# Nanobody variants against a DUF2004 domain-containing protein

Target, a DUF2004 domain-containing protein from the Terrabacteria group: MSLLNECIEALGDNANVLSNSDTELIFSAFEDAFPITKWARIDWDKIDEKIKFDSSSDILSYLRDRFSPEDLDKHFYILWDNASLPTIKVKLEQILNAIDDVTAVSFDTWIFSPELGYVIEFYHEGEITIGIVSNSM

Starting nanobody, numbered sequentially along the chain: QVQLQESGGGLVQAGGSLRLSCTTSGFTDSIIILSWFRQAPGEEREFVGRIWVNINVIRYADSVKGRFTISRDNAKNTFYLQMNSLKTEDTAVYYCAAITTDSVGAYWGQGTQVTVSS

A model of the two together, with the target as the first chain:
Amino acid sequence: MSLLNECIEALGDNANVLSNSDTELIFSAFEDAFPITKWARIDWDKIDEKIKFDSSSDILSYLRDRFSPEDLDKHFYILWDNASLPTIKVKLEQILNAIDDVTAVSFDTWIFSPELGYVIEFYHEGEITIGIVSNSM
Amino acid sequence: QVQLQESGGGLVQAGGSLRLSCTTSGFTDSIIILSWFRQAPGEEREFVGRIWVNINVIRYADSVKGRFTISRDNAKNTFYLQMNSLKTEDTAVYYCAAITTDSVGAYWGQGTQVTVSS
């Protein structure tokens, strides 16, 4: 069983795997909001509002304290650094409950909300960073 | 039934202007992003511009920045793409696409042809 299939099982009900064309649209929106360097990382120098974390447990605690129950029920998009992998739309709470399976699929993972203007980057060297879209640009 | 309908395409001389419309109907949830794409024959689809409705951000491709403007009229359930200083390389079928709060994927219009003659 692939790591992707294990992730989909761990996410549970209503994890929606997007088509290639819908995936391309979501990545277009993601890269528009959070420019990607040629090394497949968000160009954090261009992002004014960001928060760094040392571990997954720190960020999970932060998100569960910061987000309302309504926000946790909102759908986020799971994006991986591998172009052969699909995008998955699923509730944020389901992602957080399965975060180890989600981040295991590839080297780098982004959890993106176009609705909230929010991204979480799990970088393969262990850095975890939240970015927030700013109206300044 | 959910529908996006583009209109306003046509033939125009280089340097001219057109305004495209994307009329939305049948939505029971909120549009989060409305994007404009274009595709010329034999080419890949190209991003033109996007409005992020919830966070009120508008972004444009570098090739159209300063010439194209996105706006909306909520009373008419319509998004606009105002295209000024048109060039022959702007010739394409223009599509609008929407992502909503509850949709699994995107909704796409059928497209409208824009032809810019020299």

All structures were predicted, and each effect came from comparing computed interfaces rather than from measurement.

## I55V

After I55V in CDR2, the binder was predicted to hold the target about as tightly as its parent, the starting design. Isoleucine had touched target L116, G117 and V133. The shorter valine reached only V133, while binder V57 picked up target S134, so a small trim seemed tolerable. The mutation was not kept.

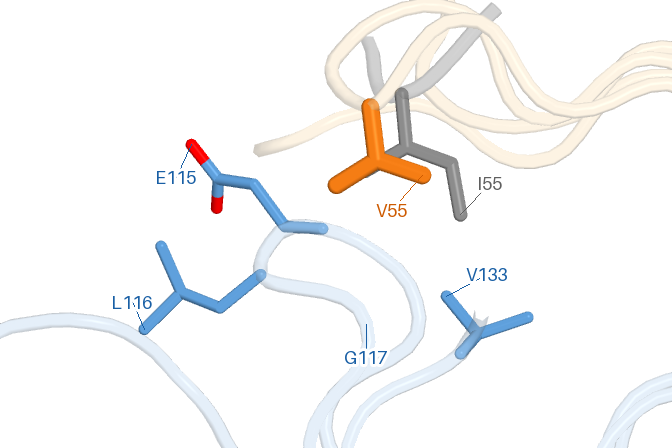
I55V near target E115, L116, G117 and V133, with the old side chain gray, the new one orange and target residues blue. In every panel, a dashed line is a polar contact in that particular model; the text counts only contacts that most of the models share.

## N54R

Predicted binding held steady with N54R in CDR2. Asparagine had rested against target E115. Arginine kept that contact and formed salt bridges to target D71 and E115, but also approached the positive K74, which may have offset the attraction. The parent stayed.

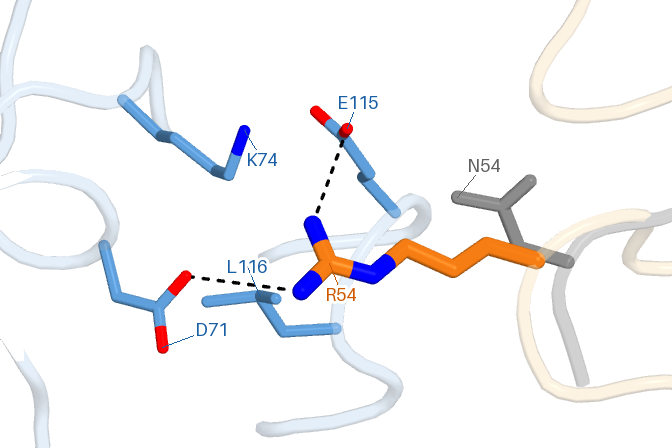
N54R near target D71, K74, E115 and L116.

## I32K

The CDR1 candidate I32K looked like a far worse binder than the parent in the prediction, and was dropped. Isoleucine had packed against target P114 and E115. Lysine formed a salt bridge with E115 but left P114. The charge pair and extra packing elsewhere apparently could not make up for losing a branched hydrophobic side chain here.

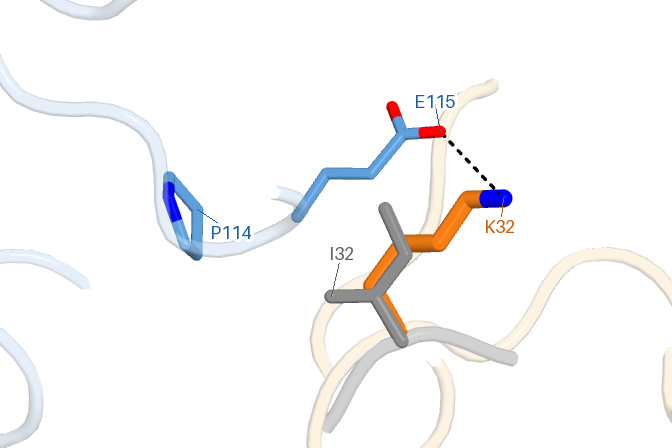
I32K beside target P114 and E115.

## R50Y, R59G and S103D

Combining R50Y and R59G in CDR2 with S103D in CDR3 left predicted affinity about level. Both arginines had formed salt bridges with target D32. Tyrosine offered it a hydrogen bond instead, while glycine hardly reached it and lost target M137. Binder D103 preserved the backbone hydrogen bond to target K89. New framework contacts, from binder F37 to target E24 and binder F47 to target S28, may have helped compensate. The parent was retained.

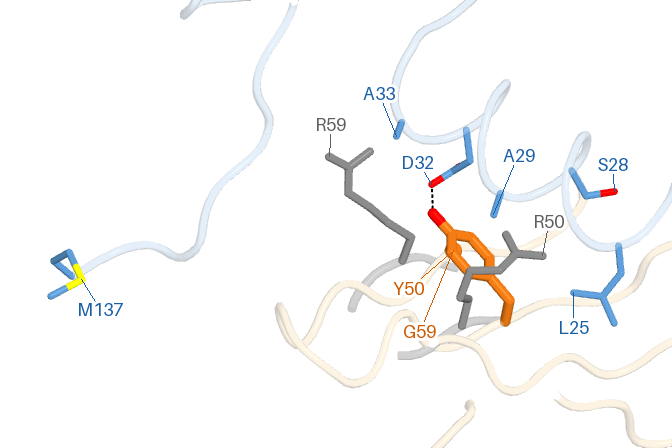
R50Y and R59G near target S28, A29, D32 and M137.

## I33Y

After I33Y in CDR1, the binder was expected to hold the target far more loosely than the parent did. Isoleucine had touched only target P114. Tyrosine also reached target L25, I26 and A29 and hydrogen-bonded to the L25 backbone. These added contacts do not explain the loss, though the ring may have crowded the helix. I33 stayed.

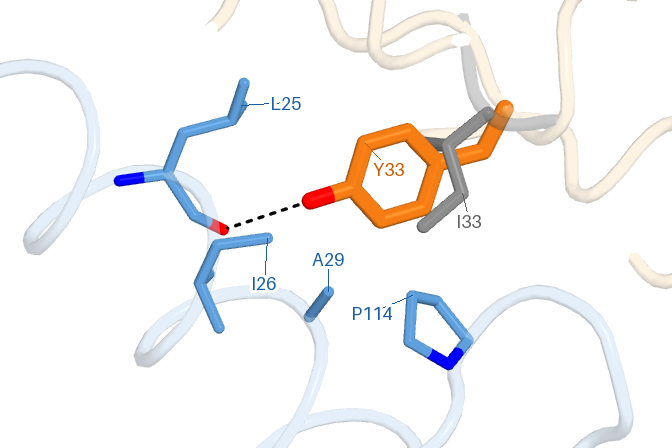
I33Y among target L25, I26, A29 and P114.

## R50V, R59Y and I99W

Predicted binding deteriorated sharply with R50V and R59Y in CDR2 plus I99W in CDR3. In the parent, the arginines paired with target D32 and isoleucine lay against target L25 and I26. The candidate could not be placed reliably on the target and was discarded. Lost charge pairing and added bulk were both plausible causes, but their effects could not be separated.

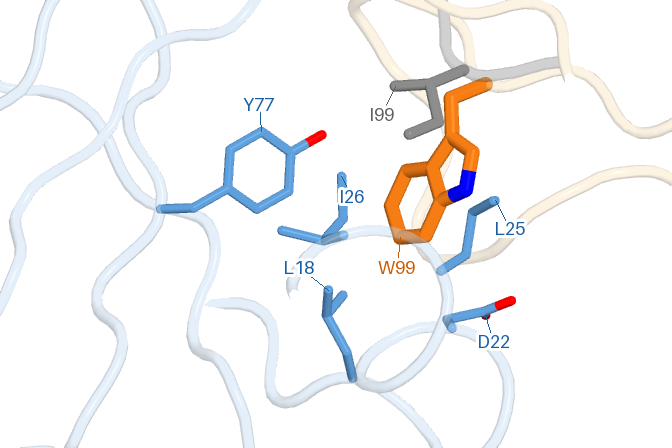
I99W near target L18, D22, L25, I26 and Y77.

## V104W

As modelled, V104W in CDR3 looked neither better nor worse than the parent and was not adopted. Valine had contacted target N16, whereas tryptophan only grazed target D22, so the large ring appeared to find little to bury against. Elsewhere, binder N54 gained a hydrogen bond to the backbone of target E115.

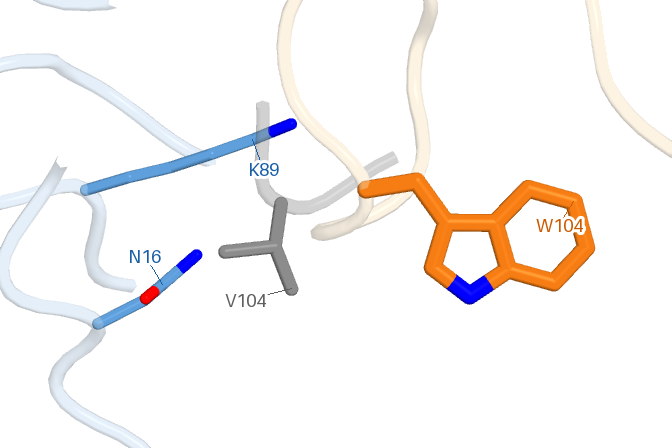
V104W near target N16 and K89.

## I99R

I99R in CDR3 brought a large loss of predicted affinity. Isoleucine had covered the hydrophobic helix residues L25 and I26 of the target, and with arginine no trustworthy binding arrangement emerged. A long, charged side chain probably suited this nonpolar patch poorly. The parent kept I99.

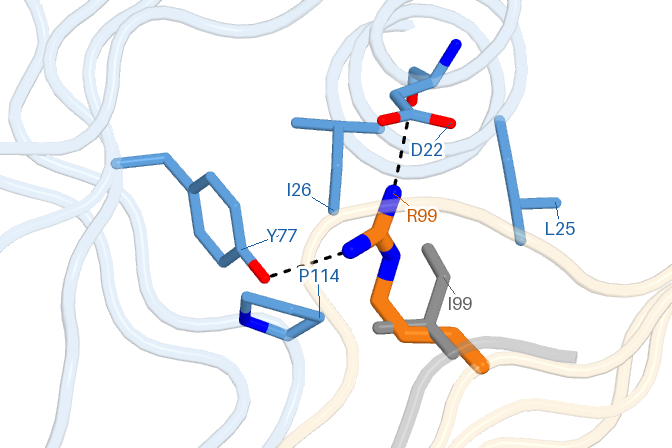
I99R near target D22, L25, I26, Y77 and P114.

## A106G

After A106G in CDR3, the binder was predicted to grip the target more tightly, and this candidate became the parent. Alanine's backbone had hydrogen-bonded to target D22, while glycine only brushed D22 and L25. Binder T100 also lost its backbone bond to target K89. In exchange, binder A97 met target L25, and binder V104 gained packing with target L18 and a backbone hydrogen bond to target Y77. Glycine's flexibility may have let the loop settle differently.

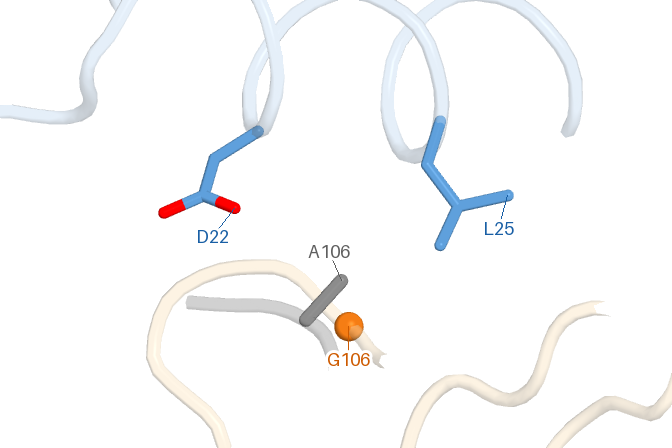
A106G beside target D22 and L25.

## W52L

Predicted binding improved with W52L in CDR2, which was carried forward alongside A106G. Tryptophan had spanned target A29, A33 and P114. Leucine touched only A29, and the binder shifted. Its N54, I55 and V57 gained contacts with target E115, G117 and D32, respectively, while its R45 lost a salt bridge to target E24 and its R50 lost hydrogen bonding to target S28. The smaller side chain perhaps allowed CDR2 as a whole to sit better.

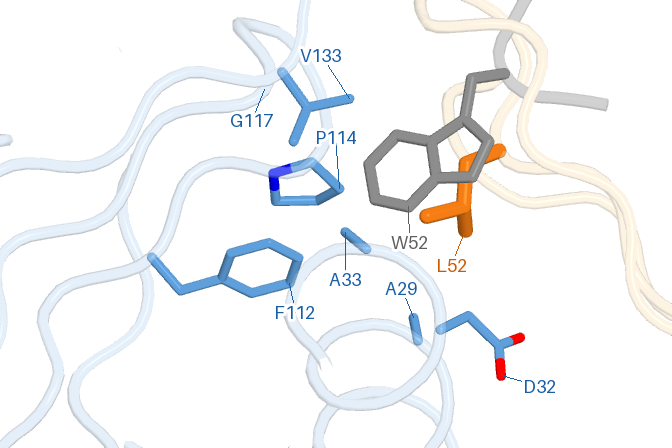
W52L near target A29, D32, A33, P114 and G117.

## T101S

The CDR3 candidate T101S looked comparable to the parent in predicted binding and was set aside. Serine retained threonine's backbone hydrogen bonds to target H75 and K89 but not its packing against target E115. Binder I32 also lost target P114. Threonine's methyl group thus seemed dispensable.

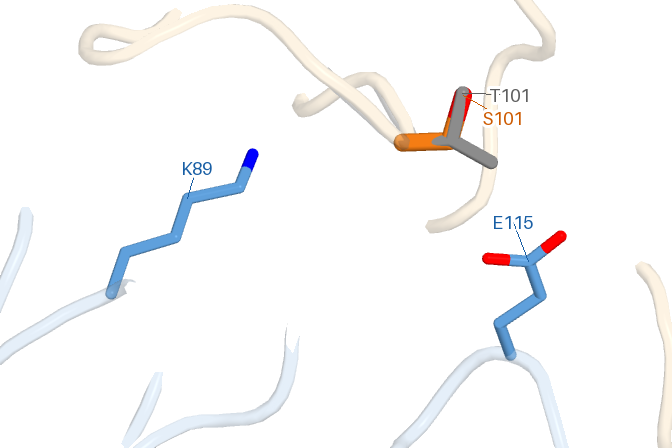
T101S beside target K89 and E115.

## D102Q

D102Q in CDR3 gave roughly the parent's predicted affinity. Aspartate had touched and hydrogen-bonded to target H75, whereas glutamine only skimmed H75 and K89. Binder I32 again lost target P114. Neither lost interaction appeared essential, and the parent was unchanged.

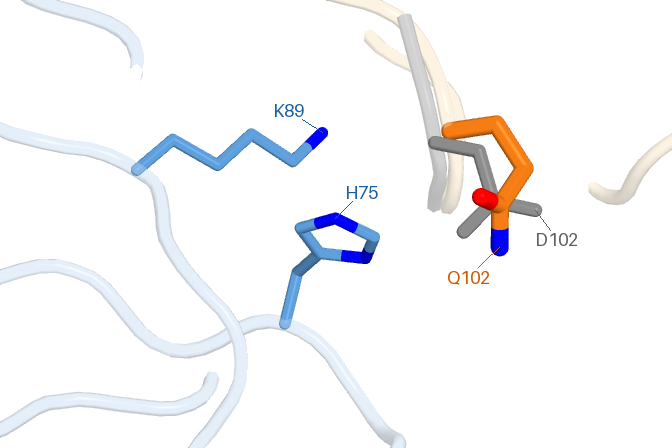
D102Q beside target H75 and K89.

## T101S, G105S and G106A

With T101S, G105S and G106A together in CDR3, the binder was expected to hold on more tightly, making this the new parent. Binder S101 traded packing against target E115 for a hydrogen bond, and kept its backbone bond to target K89 but not H75. Binder S105 hydrogen-bonded to target D22, which glycine had scarcely reached. Position 106 returned to alanine, keeping a backbone bond to D22 that glycine also made in the outgoing parent.

Because T101S alone had been neutral, the new bond from S105 was a plausible contributor, but no candidate isolated it.

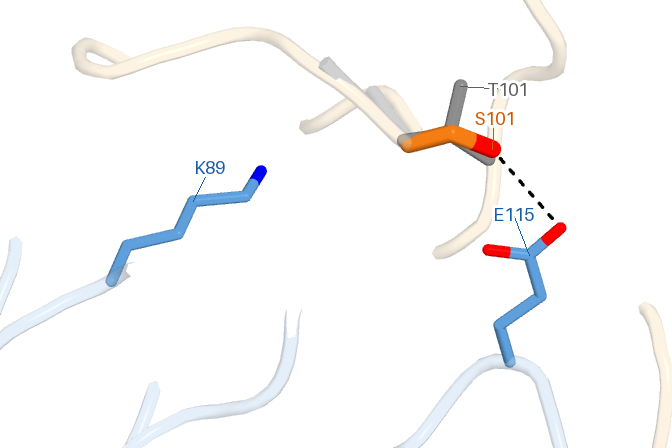
T101S from the combined candidate, beside target K89 and E115.

## N54F

Computed binding stayed about the same with N54F in CDR2, which was not kept. Phenylalanine still leaned on target E115 but could not reproduce asparagine's hydrogen bond to its backbone. Together with N54R, this suggested a permissive position.

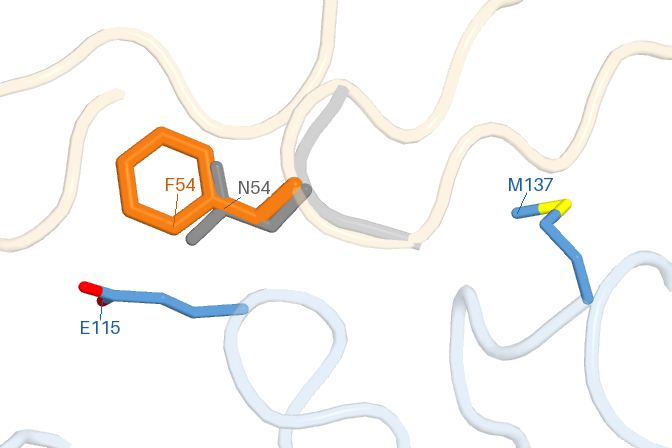
N54F near target E115 and M137.

## L52V, I55S and S101N

The candidate with L52V and I55S in CDR2 and S101N in CDR3 was predicted to be a far worse binder and was dropped. In the parent, L52 touched target A29, I55 touched target G117 and V133, and S101 bonded to target K89 and E115. No dependable complex was obtained for the candidate. Shrinking two hydrophobic side chains together may have undermined CDR2 packing, although S101N could also have contributed.

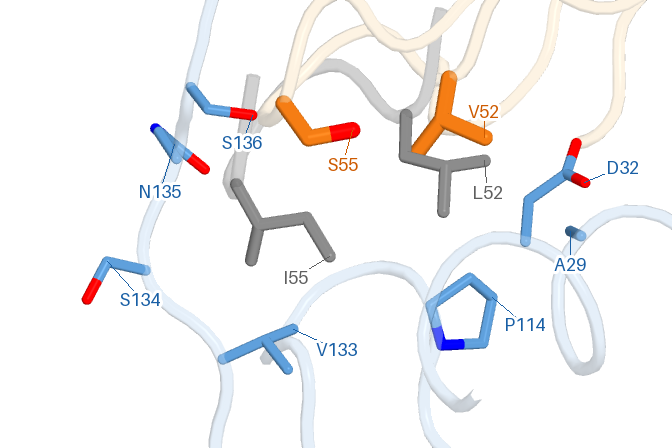
I55S and L52V near target A29, D32, P114 and V133.

## N54S, S101R and S105P

N54S in CDR2 with S101R and S105P in CDR3 came out about even in predicted affinity. Binder S54 still touched target E115 but lost the hydrogen bond to its backbone, and proline gave up serine's bond to target D22. Binder R101 kept the backbone bond to target K89 and formed a salt bridge with E115, possibly balancing those losses. The parent stayed.

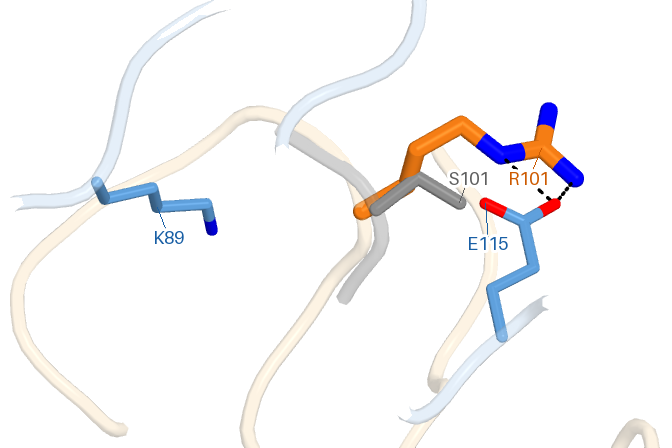
S101R beside target K89 and E115.

## V57I

After V57I in CDR2, the modelled binder held the target about as tightly as the parent did. Valine had contacted target D32, and isoleucine extended to target A33 as well. The extra carbon apparently added little, and the mutation was not adopted.

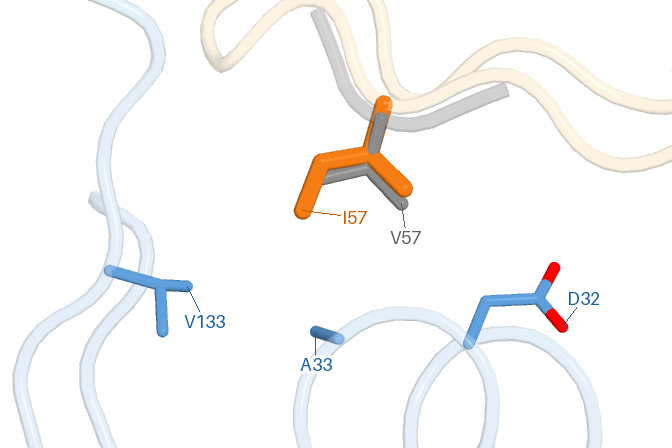
V57I near target D32, A33 and V133.

## W52L, T101S and G105S relative to the start

The best design overall came from the T101S, G105S and G106A candidate. With alanine restored at 106, it differed from the start by W52L, T101S and G105S. Its interface was confidently modelled, and its predicted binding was far better than the starting design's.

Final sequence: QVQLQESGGGLVQAGGSLRLSCTTSGFTDSIIILSWFRQAPGEEREFVGRILVNINVIRYADSVKGRFTISRDNAKNTFYLQMNSLKTEDTAVYYCAAITSDSVSAYWGQGTQVTVSS

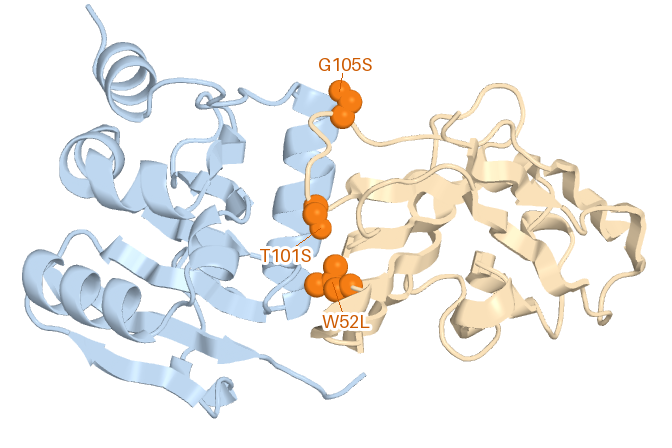
The final complex, with the target pale blue, the binder pale orange and the side chains changed by W52L, T101S and G105S as orange spheres.

The predictions favored aliphatic side chains at binder positions 32, 33 and 99, with I32 and I33 against target E115 and P114, and I99 against target L25 and I26. In CDR2, they preferred leucine to tryptophan at 52, beside target A29, and accepted isoleucine or valine at 55, beside target V133.

Around this packing, the favored design offered polar partners. Binder R50 and R59 paired with target D32, although they were replaceable in one combination. The CDR3 backbone bonded to target K89 and D22, and serines at 101 and 105 bonded to target E115 and D22. Binder positions 54, 57, 102 and 104 tolerated the mutations tried without benefiting.

The predictions argued against positive charge at 32 or 99 and a bulky ring at 33. They also disfavored combining R50V and R59Y with I99W, or L52V and I55S with S101N.